Engineer: The target is a type 1 periplasmic binding fold superfamily protein from Bacillales.

Target sequence: MKHTWIISLTSLLFILTACAPEAEIGHIEEETEIFLFSEGGDASISLNALMNNQSERPSDELILHLEVNDEEARDLFSEPELLTESEDETFAIGGGERFMVSETYLLDEAPEDPETLSGVIDGVIINEDGEEVYRFTFDQVEEA

Starting minibinder: MLSLKELVRAIVALAEEEFGYPIRMSGPPEPLIRSLAHFFGGFDKDDPEAQLEKARFKFKKARQ

Modelled complex:
Amino acid sequence: MKHTWIISLTSLLFILTACAPEAEIGHIEEETEIFLFSEGGDASISLNALMNNQSERPSDELILHLEVNDEEARDLFSEPELLTESEDETFAIGGGERFMVSETYLLDEAPEDPETLSGVIDGVIINEDGEEVYRFTFDQVEEA
Amino acid sequence: MLSLKELVRAIVALAEEEFGYPIRMSGPPEPLIRSLAHFFGGFDKDDPEAQLEKARFKFKKARQ
């Protein structure tokens, strides 16, 4: 009663079916920042994120979503939610590679203290199935 | 002769070349124009070759 080859084949098939290539998505803190531009009462920010794939497997197609996690900060934006323009604007990060995304948004008003933007926006990386695969916070703020 | 959109893409391509990774930039045009003008100490959309040479120099210097 040794069906070891059947069990091994079933285990291999299960592994193959459970094995979605999973990139190890991360970001590079030193190159991930909010870039504030303010002139004459007009204000905008660029949200720059240098992401990486720490695995040798290419990522699936990804979407970057931006979430404002602070009520006071939400009042600065012309739109109540920061979203990538559409879910059709995807990107993939090759194994061991880096990828920079820069999103620029208008603000209704310049913040009185730019450092209040530190830590109030999260970047959320989502796959095409709608699953969150990575999340980070924009902590660095630079004035242009 | 380059449009503003084509010039932005050319500048992004130069940055990709100097830093060695893909870059996707998106957003409304007014903030992008202001950011480019600030970054380069002026932005001359009427002389795109001069603007591209400024960008190449800046990115090469920043790459160090």

Analyst: Every structure and binding outcome here is a prediction from modelling, not a measurement.

Engineer: Does Tyr21Asn + Arg24Leu + Gly27Gln + His38Arg in the binder weaken or strengthen binding?

Analyst: It weakens predicted binding sharply, so the starting design remains the reference, our best so far. There, binder Tyr21 rests against target Leu50, Arg98 and Met100, and binder Arg24 forms a salt bridge with target Glu103. The variant has no reliable placement. Losing the aromatic ring may matter, but the swaps can't be separated.

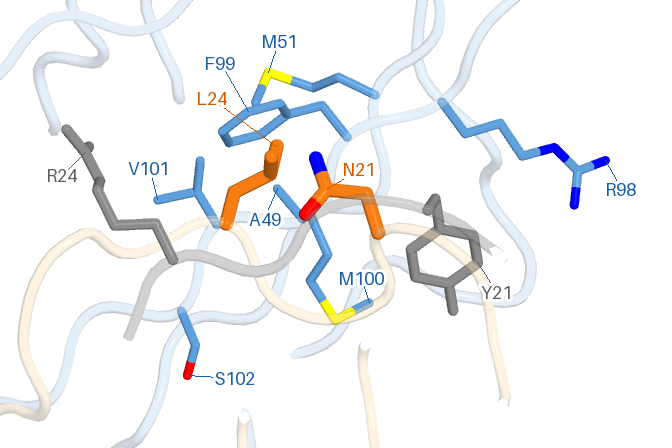
Arg24Leu and Tyr21Asn overlaid on the earlier pose near target Arg98, Phe99 and Met100, with old side chains gray, new ones orange and target residues blue. Dashes in these pictures mark polar contacts in a single prediction; the text follows the consensus of the predictions, so the two can differ.

Engineer: I'm worried Tyr21Phe + Arg24Asn + Met25Arg + Ser26Asp might wreck binding. Should I be?

Analyst: Yes, binding is predicted to worsen greatly. In the reference, binder residues 24 to 26 lie in a strand that pairs with the target backbone at Met100, Ser102 and Thr104. No convincing bound arrangement emerges for the variant. Asparagine and aspartate are generally poor strand formers, which could undermine that pairing.

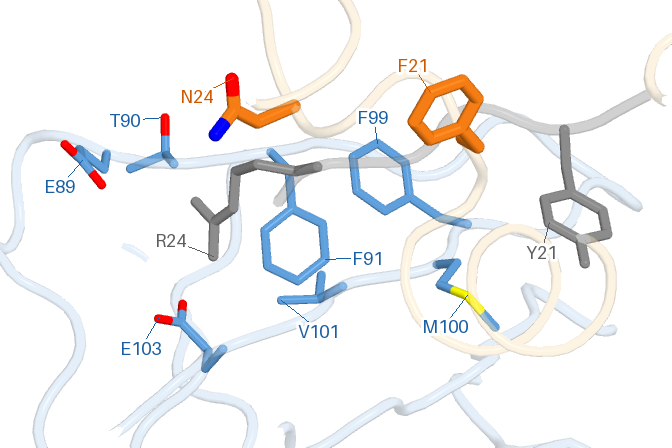
Arg24Asn and Tyr21Phe overlaid on the earlier pose near target Glu89, Phe99, Met100 and Glu103.

Engineer: Would you keep the Pro31Val variant or drop it?

Analyst: Either way; predicted binding hardly shifts, so the reference stays. Pro31, in the binder's second helix, sits against target Ser44, Thr104 and Leu106. Valine retains only Thr104, while binder Ser26 gains a hydrogen bond to target Glu89, perhaps offsetting the loss.

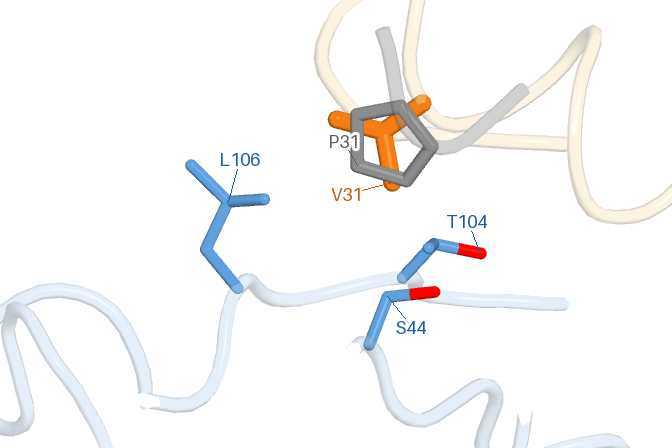
Pro31Val beside target Ser44, Thr104 and Leu106.

Engineer: Does Ile33Leu + Phe40Leu weaken or strengthen binding?

Analyst: Neither; it's about steady in the model, and the swaps aren't adopted. Both positions are in the binder's second helix, with no lasting target contact before or after. Both also stay hydrophobic, which may be why they tolerate the change.

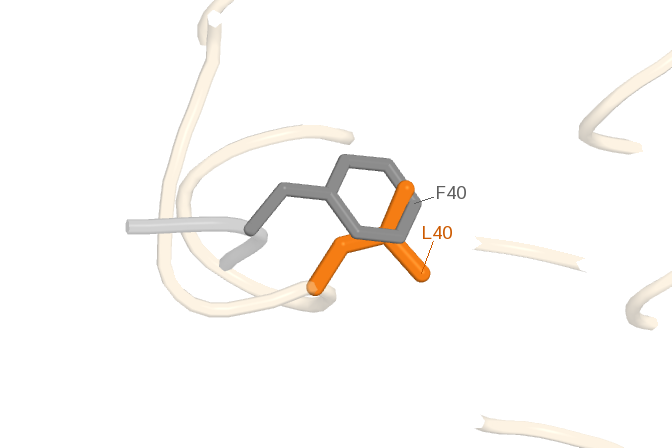
Phe40Leu with the old binder overlaid on the new pose and no target residue close enough to draw.

Engineer: Should I worry that Pro22Glu + Arg24Gln + Met25Arg + Pro31Asp might wreck binding?

Analyst: Yes, expect much weaker binding. In the reference, binder Pro22 and Arg24 lean on target Phe99, binder Met25 on target Ser102, and binder Pro31 on the patch around target Thr104. The variant can't be placed with confidence. Adding acidic groups against an already acidic target may contribute, though no single swap can be blamed.

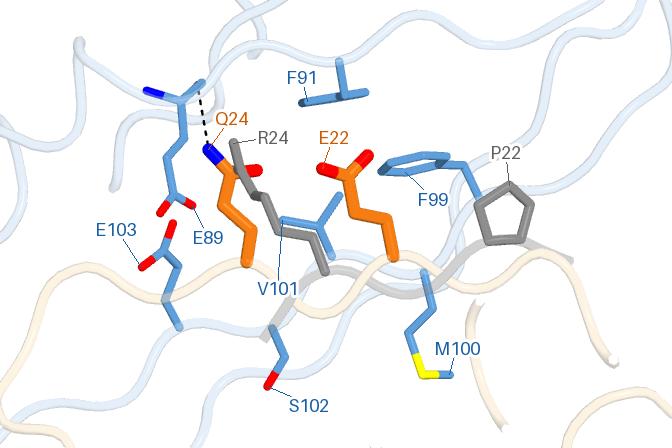
Arg24Gln and Pro22Glu with target Glu89, Phe91, Phe99 and Glu103.

Engineer: Would you keep Tyr21Glu + Arg24Phe + Ser26Lys + Pro28Asn or drop it?

Analyst: Drop it; modelled binding suffers badly. Binder position 21 trades a ring lying against hydrophobic target Leu50 and Met100 for a charge, and the pairing strand changes at 24 and 26. Either could be costly, but the variant's position is too uncertain to read new contacts from.

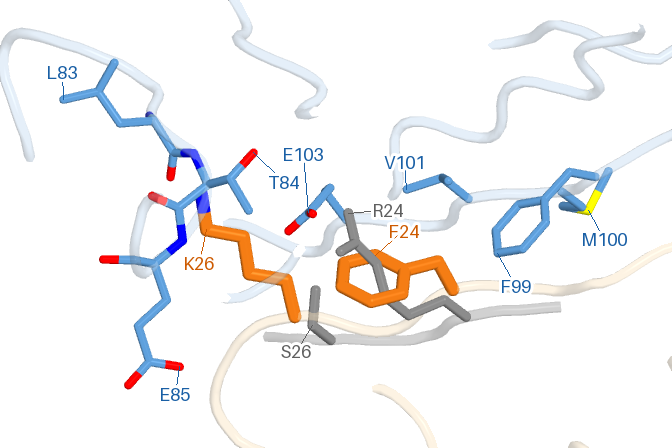
Arg24Phe and Ser26Lys overlaid on the earlier pose near target Glu85, Phe99 and Glu103.

Engineer: Does Arg24His + Ser26Asn weaken or strengthen binding?

Analyst: Weakens, by prediction. The backbone pairing survives, and binder Asn26 adds a hydrogen bond to target Glu103. But binder His24 lacks arginine's salt bridge to that residue and its hydrogen bond to the backbone of target Glu89, and binder Met25 comes off target Ser102. The losses seem to outweigh the gains.

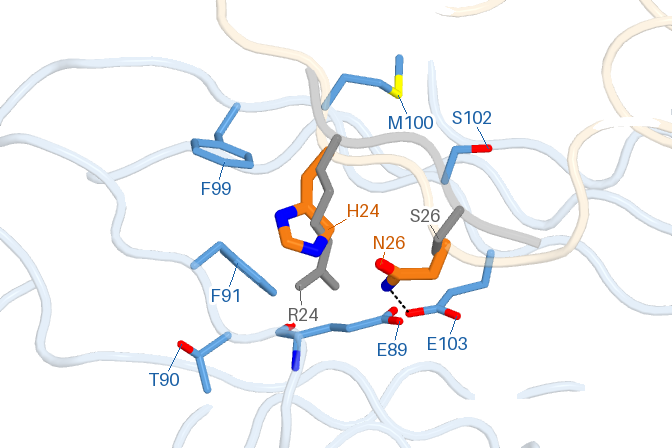
Arg24His and Ser26Asn with target Glu89, Phe99, Ser102 and Glu103.

Engineer: I'm worried Pro31Ala + Phe43Arg might wreck binding. Should I be?

Analyst: No, it's predicted to enhance it, and this becomes the reference. Binder Ala31 only grazes target Ser44, Thr104 and Leu106, where proline packed, and binder loop position 43 has no persistent contact either way. Elsewhere, binder Ser26 gains a hydrogen bond to target Glu89, and binder His38 settles against target Glu33. The helix may sit better, or the positive charge may suit the acidic target; neither swap is isolated.

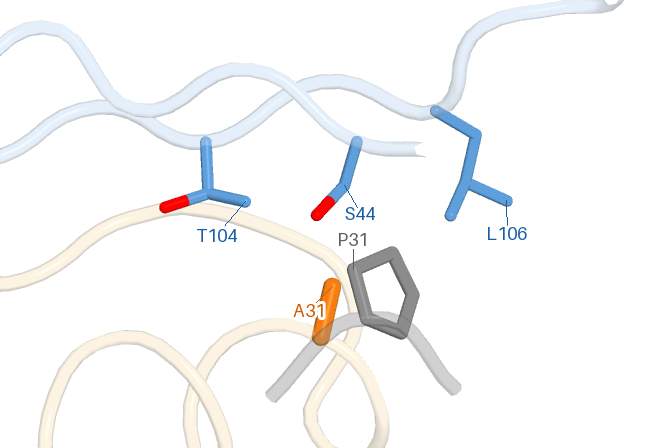
Pro31Ala beside target Ser44, Thr104 and Leu106.

Engineer: Would you keep the Pro22Ser variant or drop it?

Analyst: Drop it; computed binding suffers. Either residue in this binder loop touches target Phe99 and makes a backbone hydrogen bond with target Met100, so the contacts don't explain the decline. A small polar side chain may simply be a poorer partner for the aromatic ring.

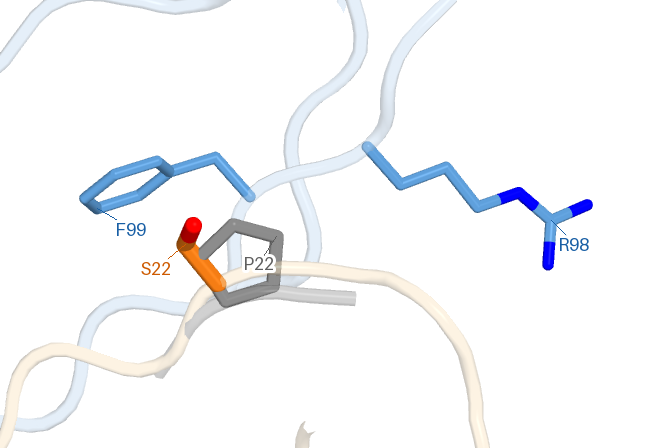
Pro22Ser beside target Arg98 and Phe99.

Engineer: Does Gly42Lys weaken or strengthen binding?

Analyst: It strengthens predicted binding and joins the reference. Glycine, late in the binder's second helix, has no stable contact with the target. Lysine reaches target Glu31 and Glu33 and forms salt bridges. That charge pairing probably explains the gain, even though binder Ser26 loses its hydrogen bond to target Glu89.

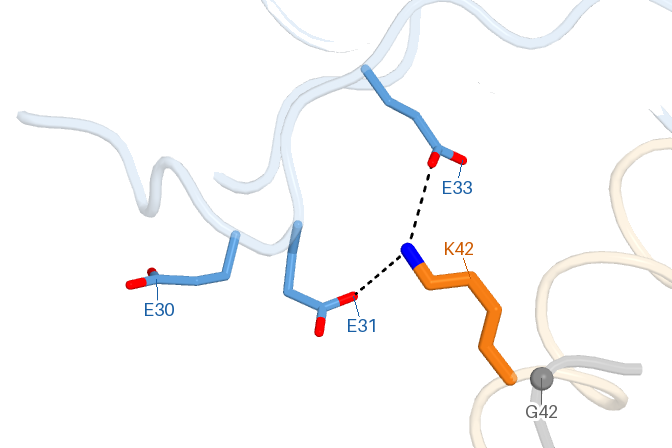
Gly42Lys with target Glu30, Glu31 and Glu33.

Engineer: Should I be concerned that Leu36Met might hurt binding?

Analyst: Yes, binding is predicted to worsen, so leucine stays. Neither residue at this binder helix position consistently meets the target, leaving no explanation in the contacts. The more flexible methionine might support the binder's own fold less well.

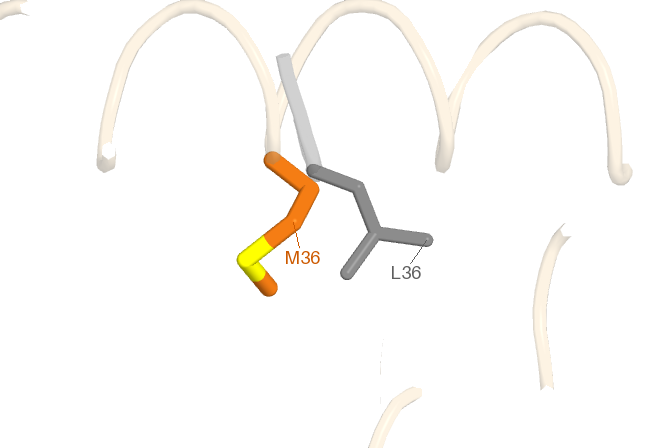
Leu36Met, with no target residue close enough to draw.

Engineer: Would you keep the Glu30Trp variant or drop it?

Analyst: Either way; modelled binding is about the same, and the reference stands. Binder Glu30 just brushes target Leu106, and tryptophan finds no lasting partner despite its size. A salt bridge appears between binder Lys60 and target Glu97, without a clear net benefit.

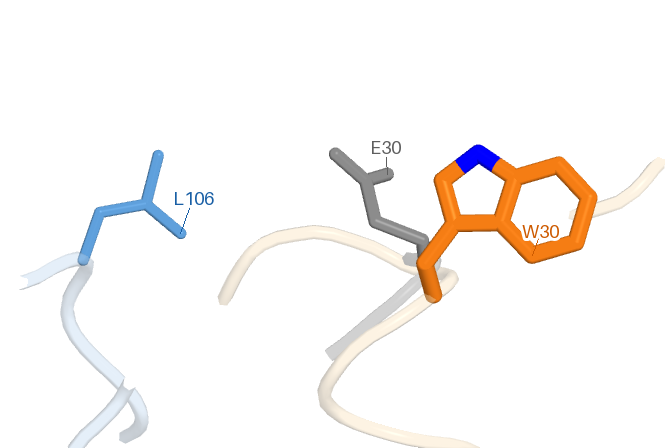
Glu30Trp near target Leu106.

Engineer: Does Arg24Tyr + Pro28Glu weaken or strengthen binding?

Analyst: Weakens, according to the prediction. Binder Tyr24 keeps the backbone pairing and the contact with target Phe99, adding packing and a hydrogen bond with target Glu89. Binder Glu28 meets target Leu106, as proline does. Those contacts don't account for the loss; a looser loop or the extra negative charge might.

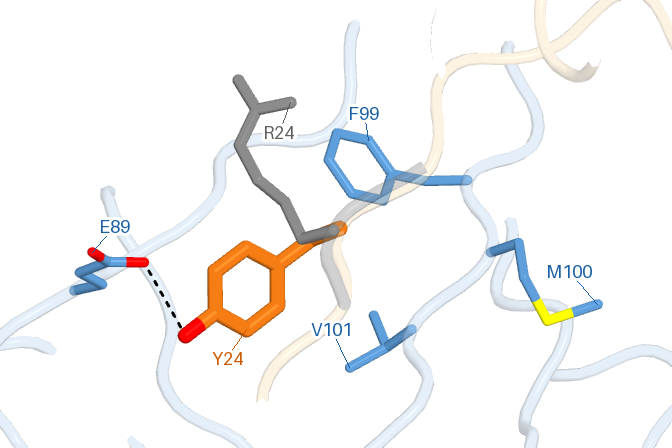
Arg24Tyr with target Glu89, Phe99, Met100 and Val101.

Engineer: I'm worried Pro28Gly might wreck binding. Should I be?

Analyst: Yes, predicted binding falls steeply. Binder Pro28, in the loop between strand and helix, rests on target Leu106, and glycine loses that contact. Binder Ala31 picks up target Phe37 and Glu39, but binder Glu30 now lies near the like-charged target Glu39, and binder Arg34 loses a salt bridge to target Asp42. This suggests that proline's rigidity helps position the helix.

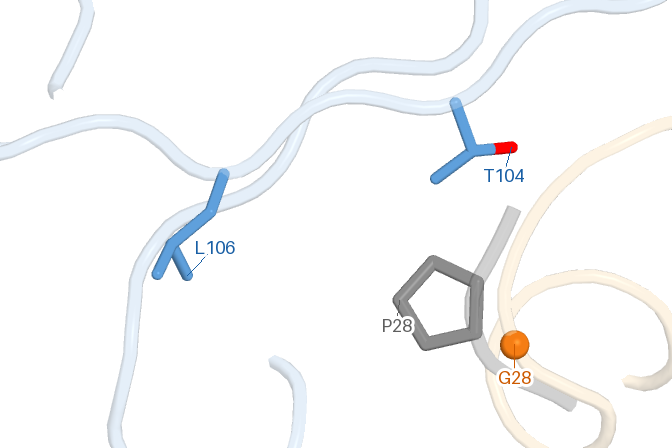
Pro28Gly near target Thr104 and Leu106.

Engineer: Would you keep Pro22Ile + Arg24Leu + Arg34Lys + Phe39Leu or drop it?

Analyst: Keep it; predicted binding improves, and all four swaps enter the reference. By this stage binder Arg24 no longer bridges to target Glu103. Leucine there preserves the backbone pairing and extends the packing from target Phe99 to Phe91 and Glu89. Binder Ile22 keeps proline's contacts. Binder Lys34 holds target Phe37 but gives up the bridge to target Asp42, and binder Leu39 holds target Met100 but releases target Asn48. Better hydrophobic coverage of the aromatic patch is a plausible cause, though no swap can take sole credit.

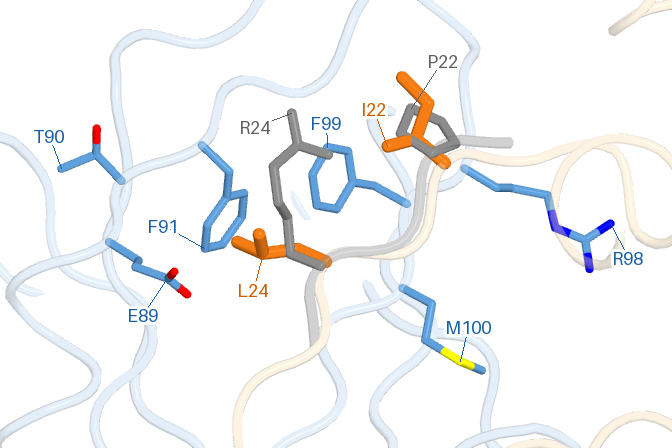
Arg24Leu and Pro22Ile with target Glu89, Phe91, Phe99 and Met100.

Engineer: Does Ile22Pro + Ala31Val + Ser35Ala + Asp47Pro weaken or strengthen binding?

Analyst: It weakens it in the model. Binder position 22 keeps its contacts, and 47 still has no steady ones. Binder Val31 meets target Phe37 and Thr104. Binder Ala35 also meets that phenylalanine, but can't make serine's hydrogen bond to target Ser46, and binder Leu39 slips off target Met100. Those losses along the helix may be responsible.

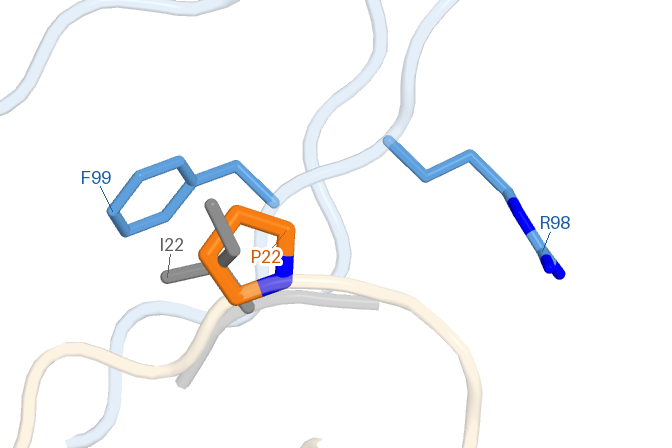
Ile22Pro beside target Arg98 and Phe99.

Engineer: Should I worry that Leu36Met + His38Phe might wreck binding?

Analyst: Yes, it's expected to be far weaker. Binder His38 hydrogen-bonds to target Glu33, which phenylalanine's side chain cannot do; the new ring lies against target Phe35, Phe37, Glu142 and Ala144. Binder Met36 only skims target Ser102, and binder Leu39 trades target Met100 for Phe35. The missing hydrogen bond may matter, but Leu36Met is unfavorable alone in an earlier reference, so the blame may be shared.

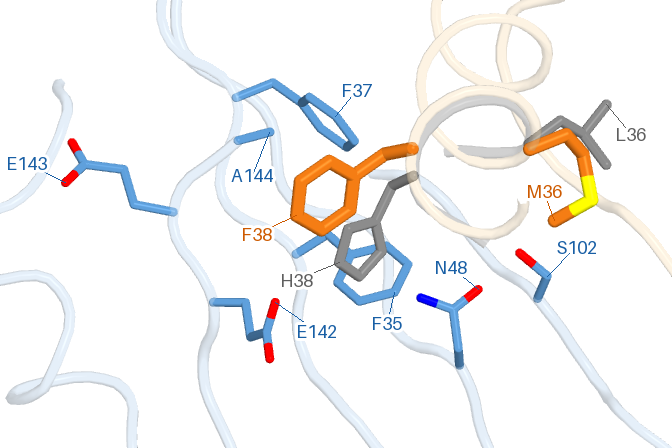
His38Phe and Leu36Met with target Phe35, Phe37, Ser102 and Glu142.

Engineer: Would you keep Met25Gln + Lys42Ile or drop it?

Analyst: Drop it; computed binding suffers heavily. Binder Ile42 loses lysine's salt bridge to target Glu33, and binder Gln25 scarcely reaches target Ser102, where methionine packs. Binder Leu24 also leaves target Phe91, and binder His38 loses its packing with target Glu33. Gains such as a backbone hydrogen bond from binder Ile22 to target Arg98 apparently can't offset disturbing both strand and helix.

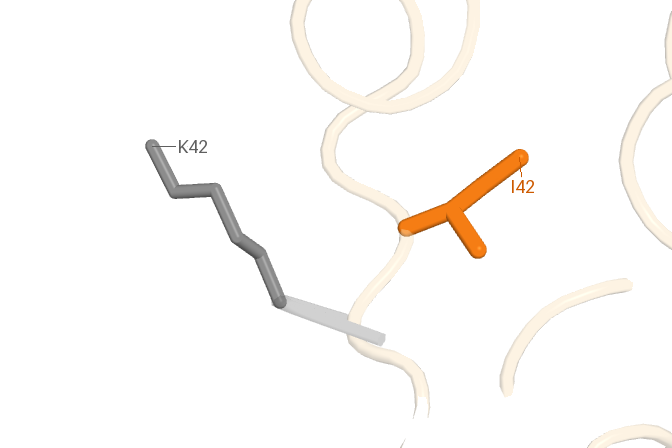
Lys42Ile with the old binder overlaid on the new pose and no target residue close enough to draw.

Engineer: Does Asp46Met weaken or strengthen binding?

Analyst: Neither; predicted binding is roughly level, so aspartate stays. This binder loop position doesn't steadily engage the target with either side chain, which probably explains the indifference.

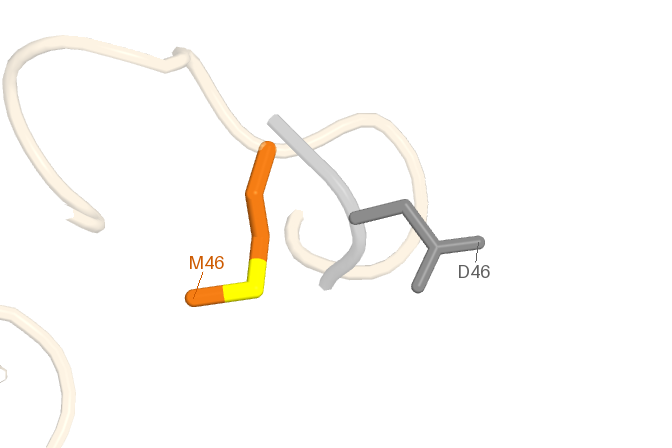
Asp46Met with the old binder overlaid on the new pose and no target residue within drawing range.

Engineer: Which design comes out best overall?

Analyst: The current reference, which carries Pro22Ile + Arg24Leu + Pro31Ala + Arg34Lys + Phe39Leu + Gly42Lys + Phe43Arg. It is predicted to bind far better than the start, with a confidently modelled interface.

Final sequence: MLSLKELVRAIVALAEEEFGYIILMSGPPEALIKSLAHLFGKRDKDDPEAQLEKARFKFKKARQ

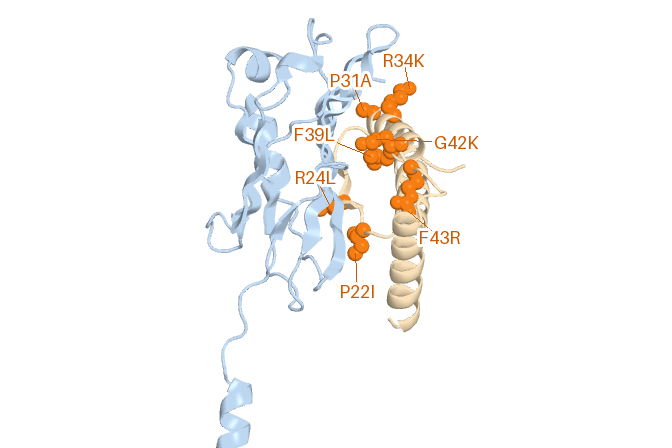
The whole final complex, with the target pale blue, the binder pale orange and side chains that differ from the start as orange spheres.

Engineer: So what does this target want from a binder?

Analyst: The predictions favor a binder segment whose backbone at 22, 24 and 26 pairs with target Met100, Ser102 and Thr104, surrounded by mostly hydrophobic side chains. Binder Tyr21 covers target Leu50, Arg98 and Met100. Binder Ile22 and Leu24 cover target Phe99, with the leucine also reaching target Phe91. Binder Ile23 and Leu39 meet target Met100, binder Met25 meets target Ser102, and a rigid proline at binder 28 rests on target Leu106.

Along the binder's helices, they favor complementary polar groups: a small hydroxyl at 35 for target Ser46, and a hydrogen-bonding ring at 38 plus a positive charge at 42 for target Glu33. Binder Lys34 lays its long side chain against target Phe37, while binder Glu53 and Lys60 form salt bridges with target Arg98 and Glu97, respectively.

In the binder, they disfavor serine at 22, glycine at 28 and methionine at 36, each seen alone. From combined swaps, and so less certainly, they also disfavor loading positions 21 to 26 with new polar or charged residues, or replacing the polar groups at 35, 38 and 42 with hydrophobic ones.